The binder covers an exposed edge of a β-sheet on its target, a YbgC/YbaW family acyl-CoA thioester hydrolase from Haloferula. Beside that edge lie a pair of helix-borne phenylalanines, a charged loop and a largely nonpolar patch.

Target sequence: MNTPAIEIQHLVEFHETDMAGIVHFSNFFRYMEKCEHALARQLDPTGTHFSPESESLWPRVHASCDFHSPARFGDILIIRQFVTRIGDRSITYRFEIQEKAHLCMVATGQLVLAHAKKVHGVLQPQPLPDAIRSLLEPLRIDH

Starting minibinder, 63 residues: SEKERYVETVELDGKTYTATQEGEYDPDKNRLTFDNYLTDKDGNRIDPDSPIFEGFLKYLILQ

Folding the sequences together gives this model.
Amino acid sequence: MNTPAIEIQHLVEFHETDMAGIVHFSNFFRYMEKCEHALARQLDPTGTHFSPESESLWPRVHASCDFHSPARFGDILIIRQFVTRIGDRSITYRFEIQEKAHLCMVATGQLVLAHAKKVHGVLQPQPLPDAIRSLLEPLRIDH
Amino acid sequence: SEKERYVETVELDGKTYTATQEGEYDPDKNRLTFDNYLTDKDGNRIDPDSPIFEGFLKYLILQ
């Protein structure tokens, strides 16, 4: 059993659901982003690298989500994030989204982030900051 | 599957590449994908960690 880098819970609200009370697919990317931001705050509490005030930017070059079973209004979702790859200029995260009451897998997802930084006022791709690489490396899992 | 694609030719370091932004729903896999990638003239995708990706990332940001 792989240890997630972070685990959060999310209560499904009515506005996240369609007329049948089922979570609309686009919201799963919002759930992954919520979890991504929670990890970023944990790793980078001063916001040096991941905050909007940072000179670093993290464009998403890939995002995907596989939908396994529906989530409904009032469900509590357990969202787990894993660090699966740390490249020279990129990070790959994987996500598991589980419904809490029945322990069923609702969705699995992936995000690939690239790093860019302003250099002399011009935005340029850069290797991962050493501080971020050092914090992520112990969290990386094989997969 | 259903795809939405935006495709553009770009020059990076004196060479021509194809930049693609696409969203796809694959009903067989029940998967939604959003992807931004660069391919060379032979159709090979450029690894995000390669040096040529620097020009591609700048292109993406200017969109």
């Amino acid at each position: 059993m792989n240890t997630p880098a972070i685990e959060i819970q999310h209560l499904v609200e009515f506005h996240e659901t369609d007329m049948a009370g089922i979570v609309h697919f686009s919201n799963f990317f919002r759930y992954m982003e919520k979890c991504e931001h929670a990890l970023a705050r944990q790793l980078d509490p001063t916001g040096t690298h991941f905050s909007p005030e940072s000179e670093s930017l993290w464009p998403r070059v890939h995002a995907s989500c596989d939908f396994h079973s529906p989530a409904r209004f009032g469900d509590i979702l357990i969202i787990r994030q894993f660090v699966t790859r740390i490249g020279d200029r990129s990070i790959t995260y994987r996500f598991e989204i589980q419904e809490k009451a029945h322990l069923c897998m609702v969705a699995t997802g992936q995000l690939v982030l690239a790093h860019a930084k302003k250099v002399h006022g011009v935005l340029q791709p850069q290797p991962l900051p050493d501080a971020i690489r050092s914090l992520l490396e112990p969290l990386r899992i094989d997969h | 599957s259903e795809k939405e694609r935006y495709v553009e030719t770009v020059e990076l370091d004196g060479k021509t590449y194809t930049a693609t932004q696409e969203g796809e729903y694959d009903p067989d896999k029940n998967r939604l994908t959003f992807d931004n990638y660069l391919t060379d003239k032979d159709g090979n995708r450029i690894d995000p960690d390669s040096p040529i990706f620097e020009g591609f990332l700048k292109y993406l940001i200017l969109q």

Every structure and binding effect described here is computed rather than measured. Each mutant is made from, and compared with, the incumbent, meaning the best design so far.

## Mutant 1: Glu54Asp and Ile61Met

Q: On the binder's helix, Glu54 forms a salt bridge with target Arg89 and touches target Pro125, while Ile61 rests on target Leu123. Is it true that Glu54Asp with Ile61Met would leave binding unaffected?

A: No, predicted binding rises sharply, and both substitutions are carried forward. Asp54 keeps the old contacts and also packs against Arg89, while Met61 adds target Ala116. Binder Asn36 loses a hydrogen bond to target Arg60. A snugger fit may explain the gain, though neither substitution can be credited alone.

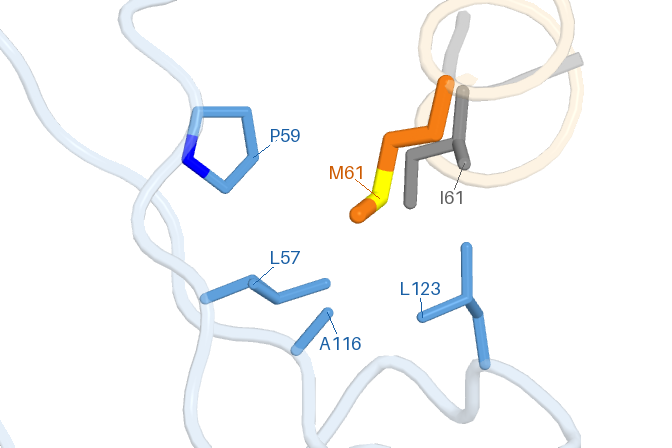
Ile61Met, with the old side chain in gray, the new in orange, and target Leu57, Pro59, Ala116 and Leu123 in blue. Each close-up shows one of several predicted models, with close polar atoms joined by dashes; a bond that most other predictions lack is treated as absent in the text.

## Mutant 2: Lys58Leu

Q: Lys58, on the same helix, lies against target Pro125. Does Lys58Leu affect binding?

A: It seems to: predicted binding improves greatly, making this the new incumbent. Leu58 touches both target Leu123 and Pro125, a nonpolar surface that probably suits leucine better than charged lysine. Binder Asn30 also gains packing against target Phe67, and binder Pro51 against target Arg89.

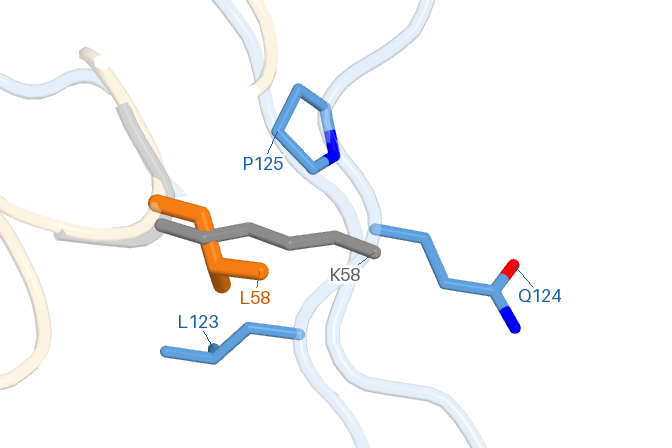
Lys58Leu beside target Leu123, Gln124 and Pro125.

## Mutant 3: Thr16Glu

Q: Thr16, on the binder's second strand, makes no lasting contact with the target. What is the net effect of Thr16Glu?

A: Essentially none is predicted, so the incumbent stays. Glu16 doesn't engage the target either. Binder Asp35 stops packing against target His62, and binder Asp47 loses its salt bridge to target Arg85, suggesting that these contacts are dispensable.

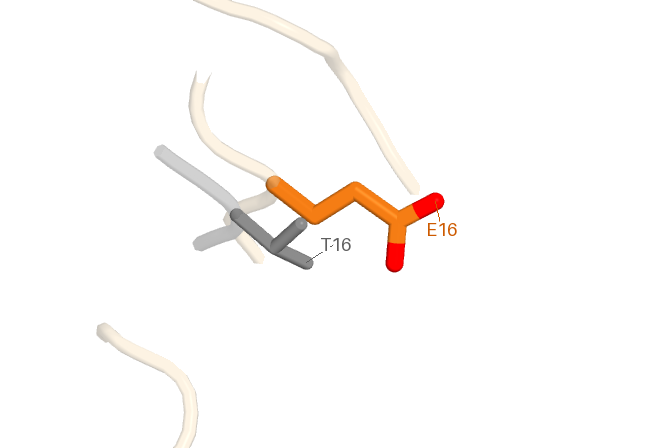
Thr16Glu, with no target residue near enough to draw.

## Mutant 4: Pro48Glu and Asp54Ser

Q: Pro48, in a binder loop, grazes target Val61, Arg89 and Ser90. Binder Asp54 pairs with target Arg89 and touches Pro125. Is Pro48Glu with Asp54Ser likely to strengthen binding?

A: No, it is predicted to weaken it considerably. Glu48 gains a salt bridge to target Arg85 and touches Val112, but Ser54 keeps only Pro125. Binder Asp35 releases target His62, and the side chain of binder Asn36 loses its hydrogen bond to target Val61. Losing the charge at 54 or proline's rigidity could be responsible.

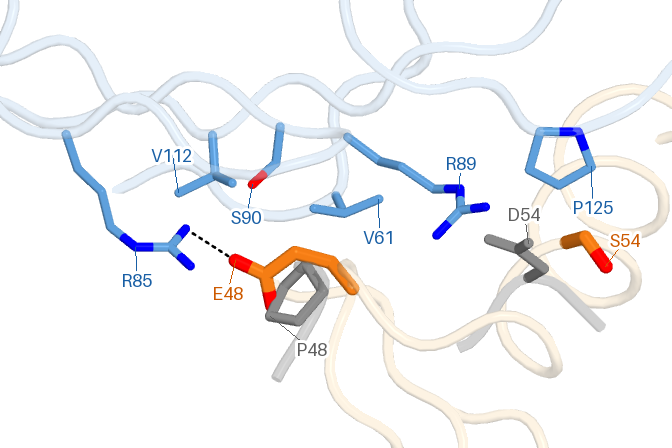
Pro48Glu and Asp54Ser with target Val61, Arg85, Arg89, Ser90, Val112 and Pro125.

## Mutant 5: Leu57Met

Q: Leu57 of the binder's helix nestles among target Pro59, Ala114 and Pro125. How would you describe the impact of Leu57Met?

A: Strongly negative, according to the prediction. The binder can no longer be placed reliably, so there are no new contacts to read. Perhaps the site needs leucine's compact, branched shape, which flexible methionine lacks.

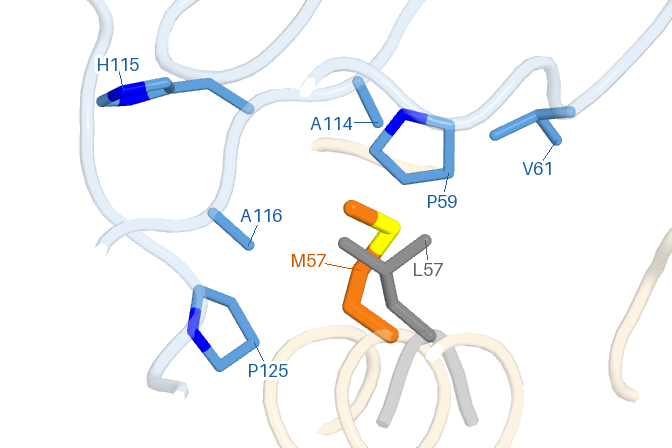
Leu57Met with target Pro59, Val61, Ala114, His115, Ala116 and Pro125.

## Mutant 6: Phe53Leu and Leu57Ile

Q: Binder Phe53 leans on target Val61, a helical turn from where binder Leu57 meets target Pro59, Ala114 and Pro125. Would Phe53Leu with Leu57Ile leave binding unaffected?

A: No, predicted binding drops steeply. Ile57 keeps the same partners, but Leu53 loses touch with the target. Binder Asn36 shifts its side-chain hydrogen bond from target Val61 to Arg60, and binder Asp47 and Pro51 lose their arginine contacts. The missing ring is a plausible cause, although β-branched isoleucine also suits helices less well.

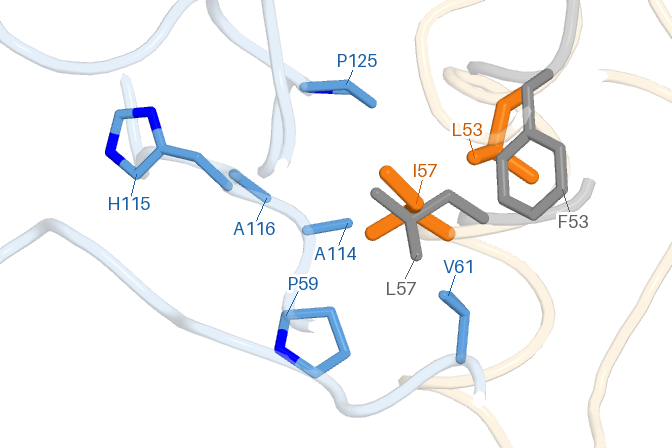
Phe53Leu and Leu57Ile with target Pro59, Val61, Ala114, His115, Ala116 and Pro125.

## Mutant 7: Leu58Gly and Met61Trp

Q: Binder Leu58 covers target Leu123 and Pro125, while binder Met61 touches target Leu57, Pro59, Ala116 and Leu123. Does Leu58Gly with Met61Trp affect binding?

A: It seems to: predicted binding is far weaker, and no trustworthy pose emerges. Glycine removes a packing side chain and tends to loosen helices, while tryptophan may be too bulky. Either could be to blame.

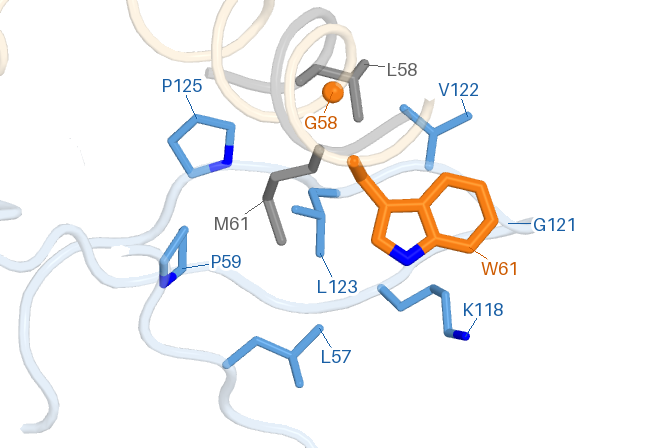
Leu58Gly and Met61Trp with target Leu57, Pro59, Lys118, Gly121, Val122, Leu123 and Pro125.

## Mutant 8: Leu32Tyr

Q: Leu32, on the binder's third strand, touches target Phe29 and Phe67 and pairs backbones with target Cys65. What is the net effect of Leu32Tyr?

A: A large predicted loss in binding. Tyr32 keeps those contacts and adds target Phe25, while binder Pro51 slips off target Arg89. The local contacts don't explain the loss, though the larger ring may crowd the site.

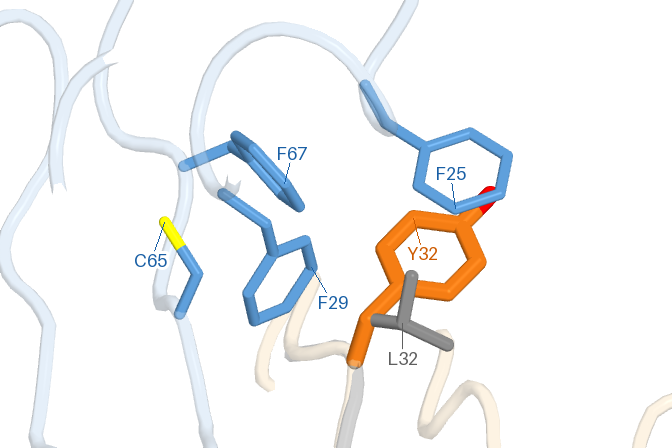
Leu32Tyr among target Phe25, Phe29, Cys65 and Phe67.

## Mutant 9: Ser50Asp

Q: Ser50, in the loop before the binder's helix, only brushes target Arg89. Is Ser50Asp likely to strengthen binding?

A: No, binding is expected to be much weaker. Asp50 finds no steady partner, binder Pro51 leaves target Arg89, and binder Met61 leaves target Leu57. Another charge near binder Asp47 and Asp49 might distort the loop and shift the helix.

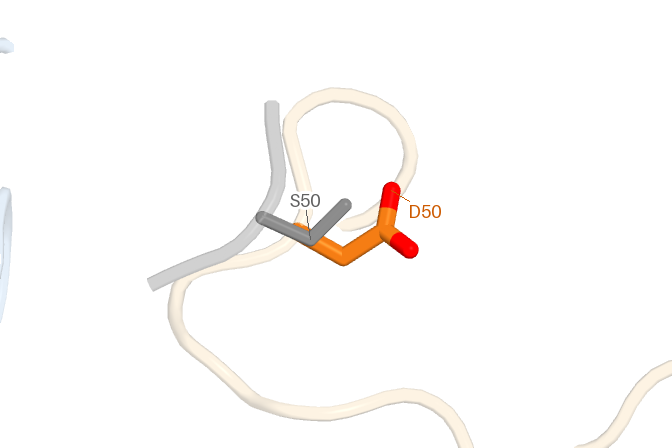
Ser50Asp, with no target residue close enough to show.

## Mutant 10: Asp49Asn and Leu57Ser

Q: Binder Asp49 forms a salt bridge with target Arg85, lies against Gly87 and Asp88, and hydrogen-bonds to the target's Ser90 side chain and its backbone from Asp88 to Ser90. Binder Leu57 touches target Pro59, Ala114 and Pro125. How would you describe the impact of Asp49Asn with Leu57Ser?

A: Very negative in the prediction, which leaves the binder's placement uncertain. One substitution removes a charge suited to the target's loop, and the other puts a small polar group on a nonpolar patch. Their effects can't be separated.

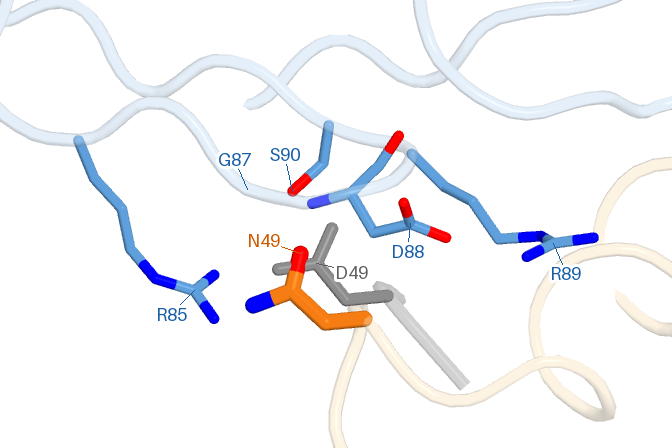
Asp49Asn, laid onto the earlier design's pose, with target Arg85, Gly87, Asp88, Arg89 and Ser90.

## Mutant 11: Asp54Phe

Q: Binder Asp54 pairs with target Arg89 and rests on Pro125. Is it true that Asp54Phe would leave binding unaffected?

A: No, computed binding falls a long way. Phe54 touches target Leu123, Gln124 and Pro125, but the salt bridge disappears. As in the mutant containing Ser54, binder Asp35 and Asn36 lose side-chain hydrogen bonds. Extra packing apparently can't replace an acid here.

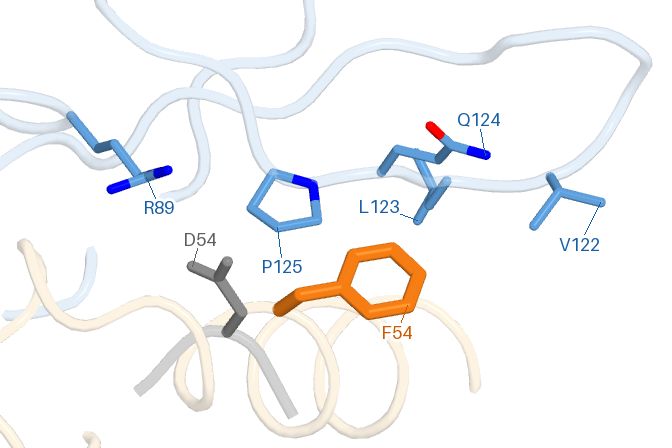
Asp54Phe with target Arg89, Val122, Leu123, Gln124 and Pro125.

## Mutant 12: Arg31His and Pro51Trp

Q: Arg31, on the binder's third strand, lies against target Asp66 in a salt bridge. Binder Pro51, early in the helix, touches target Arg89. Does Arg31His with Pro51Trp affect binding?

A: It seems to: predicted binding weakens severely, with no dependable pose. Short, mostly neutral histidine probably can't sustain the bridge, and tryptophan may disturb the start of the helix. Neither is tested alone.

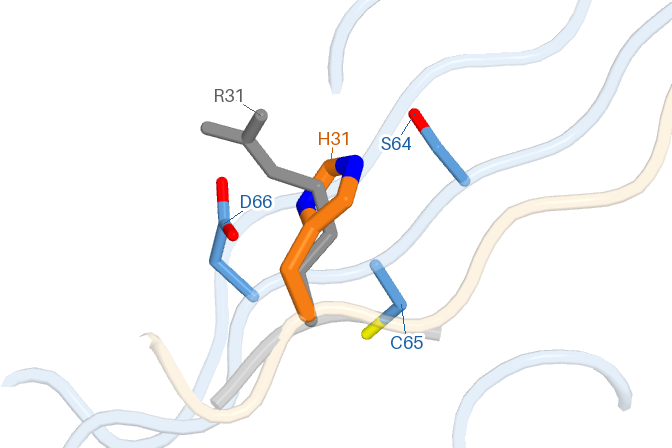
Arg31His beside target Ser64, Cys65 and Asp66.

## Mutant 13: Asn36Met

Q: Asn36, on the binder's third strand, touches target Val61 and hydrogen-bonds to its backbone through both main chain and side chain. What is the net effect of Asn36Met?

A: A heavy loss in modelled binding. Met36 preserves the packing and backbone pairing, but can't donate the side-chain hydrogen bond, which likely matters. Binder Met61 also loses contact with target Pro59.

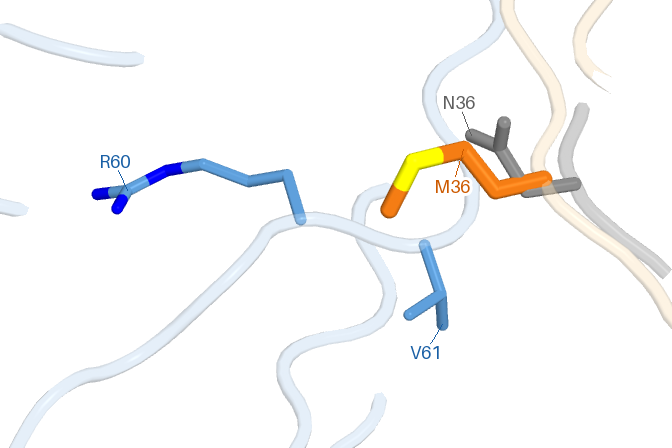
Asn36Met beside target Arg60 and Val61.

## Mutant 14: Leu57Phe

Q: Binder Leu57 sits against target Pro59, Ala114 and Pro125. Is Leu57Phe likely to strengthen binding?

A: No, it is predicted to weaken it greatly. As with methionine, no convincing pose remains, suggesting that shape matters here as well as hydrophobicity.

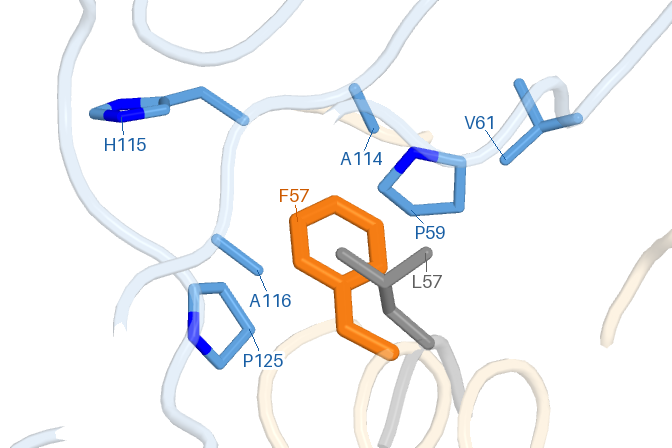
Leu57Phe with target Pro59, Val61, Ala114, His115, Ala116 and Pro125.

## Mutant 15: Leu32Phe

Q: Binder Leu32 meets target Phe29 and Phe67, with its backbone paired to Cys65. How would you describe the impact of Leu32Phe?

A: Strongly negative for predicted binding. Like tyrosine, Phe32 keeps those contacts and adds target Phe25, while binder Pro51 loses target Arg89. That points to the ring's bulk, rather than tyrosine's hydroxyl, as the likely trouble.

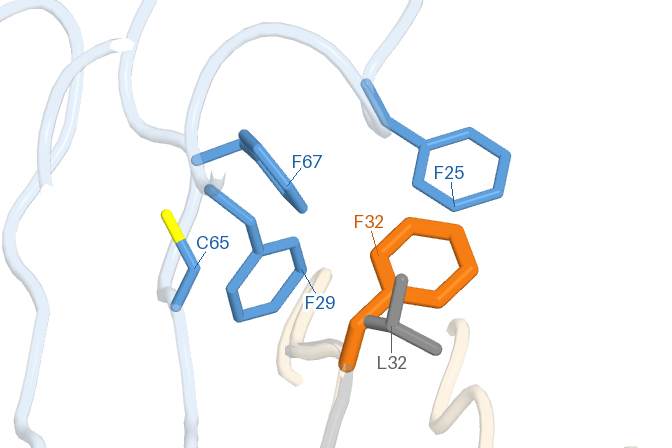
Leu32Phe among target Phe25, Phe29, Cys65 and Phe67.

## Mutant 16: Val10Leu and Leu62Ala

Q: Val10, on the binder's first strand, has no regular target partner, and Leu62, near the end of its helix, just skims target Leu123. Would Val10Leu with Leu62Ala leave binding unaffected?

A: No, predicted binding rises, and this mutant becomes the incumbent. Neither new residue holds a target contact, binder Asp35 stops packing against target His62, and binder Asp47 loses its bridge to target Arg85. The contacts don't explain the gain, which might arise within the binder's own fold.

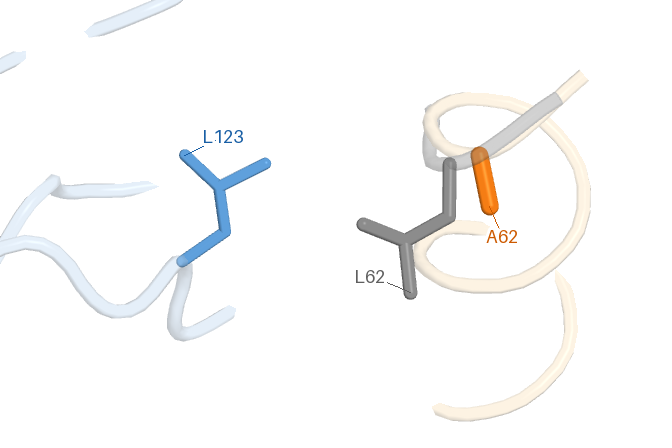
Leu62Ala beside target Leu123.

## What the target wants

The best design combines Val10Leu, Glu54Asp, Lys58Leu, Ile61Met and Leu62Ala. It has a confidently modelled interface and is predicted to bind far better than the start.

Final sequence: SEKERYVETLELDGKTYTATQEGEYDPDKNRLTFDNYLTDKDGNRIDPDSPIFDGFLLYLMAQ

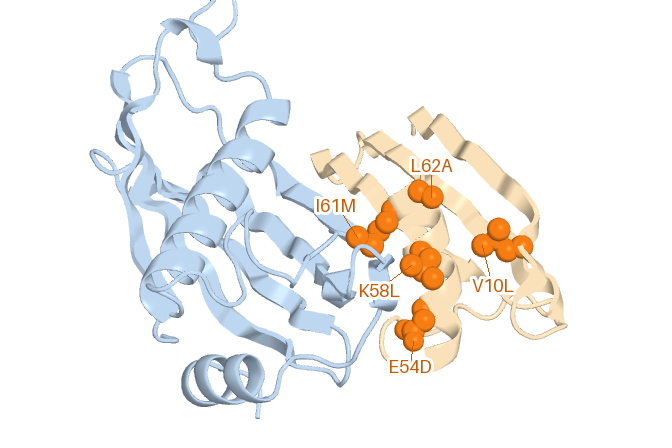
The final complex, with the target in pale blue, the binder in pale orange, and side chains that differ from the start as orange spheres.

The predictions favor a binder strand, residues 30 to 36, paired with the target's sheet edge from Val61 to Phe67. Binder Leu32 and Phe34 meet the target's phenylalanines, Arg31 pairs with target Asp66, and Asn36 offers a side-chain hydrogen bond to the backbone of target Val61.

At the charged loop, they favor acids at binder positions 49 and 54, facing target Arg85 and Arg89 respectively. Along the binder's helix, Phe53 covers target Val61, while Leu57, Leu58 and Met61 spread over the nonpolar patch around target Pro59, Leu123 and Pro125. The evidence for binder positions 31, 49, 53 and 61 is less direct, since they change only in paired substitutions, and position 34 is untested.

The predictions argue against aromatic rings at binder positions 32, 54 and 57, methionine at 36 or 57, and an extra acid at 50. A bigger side chain can touch more of this target and still lower predicted binding.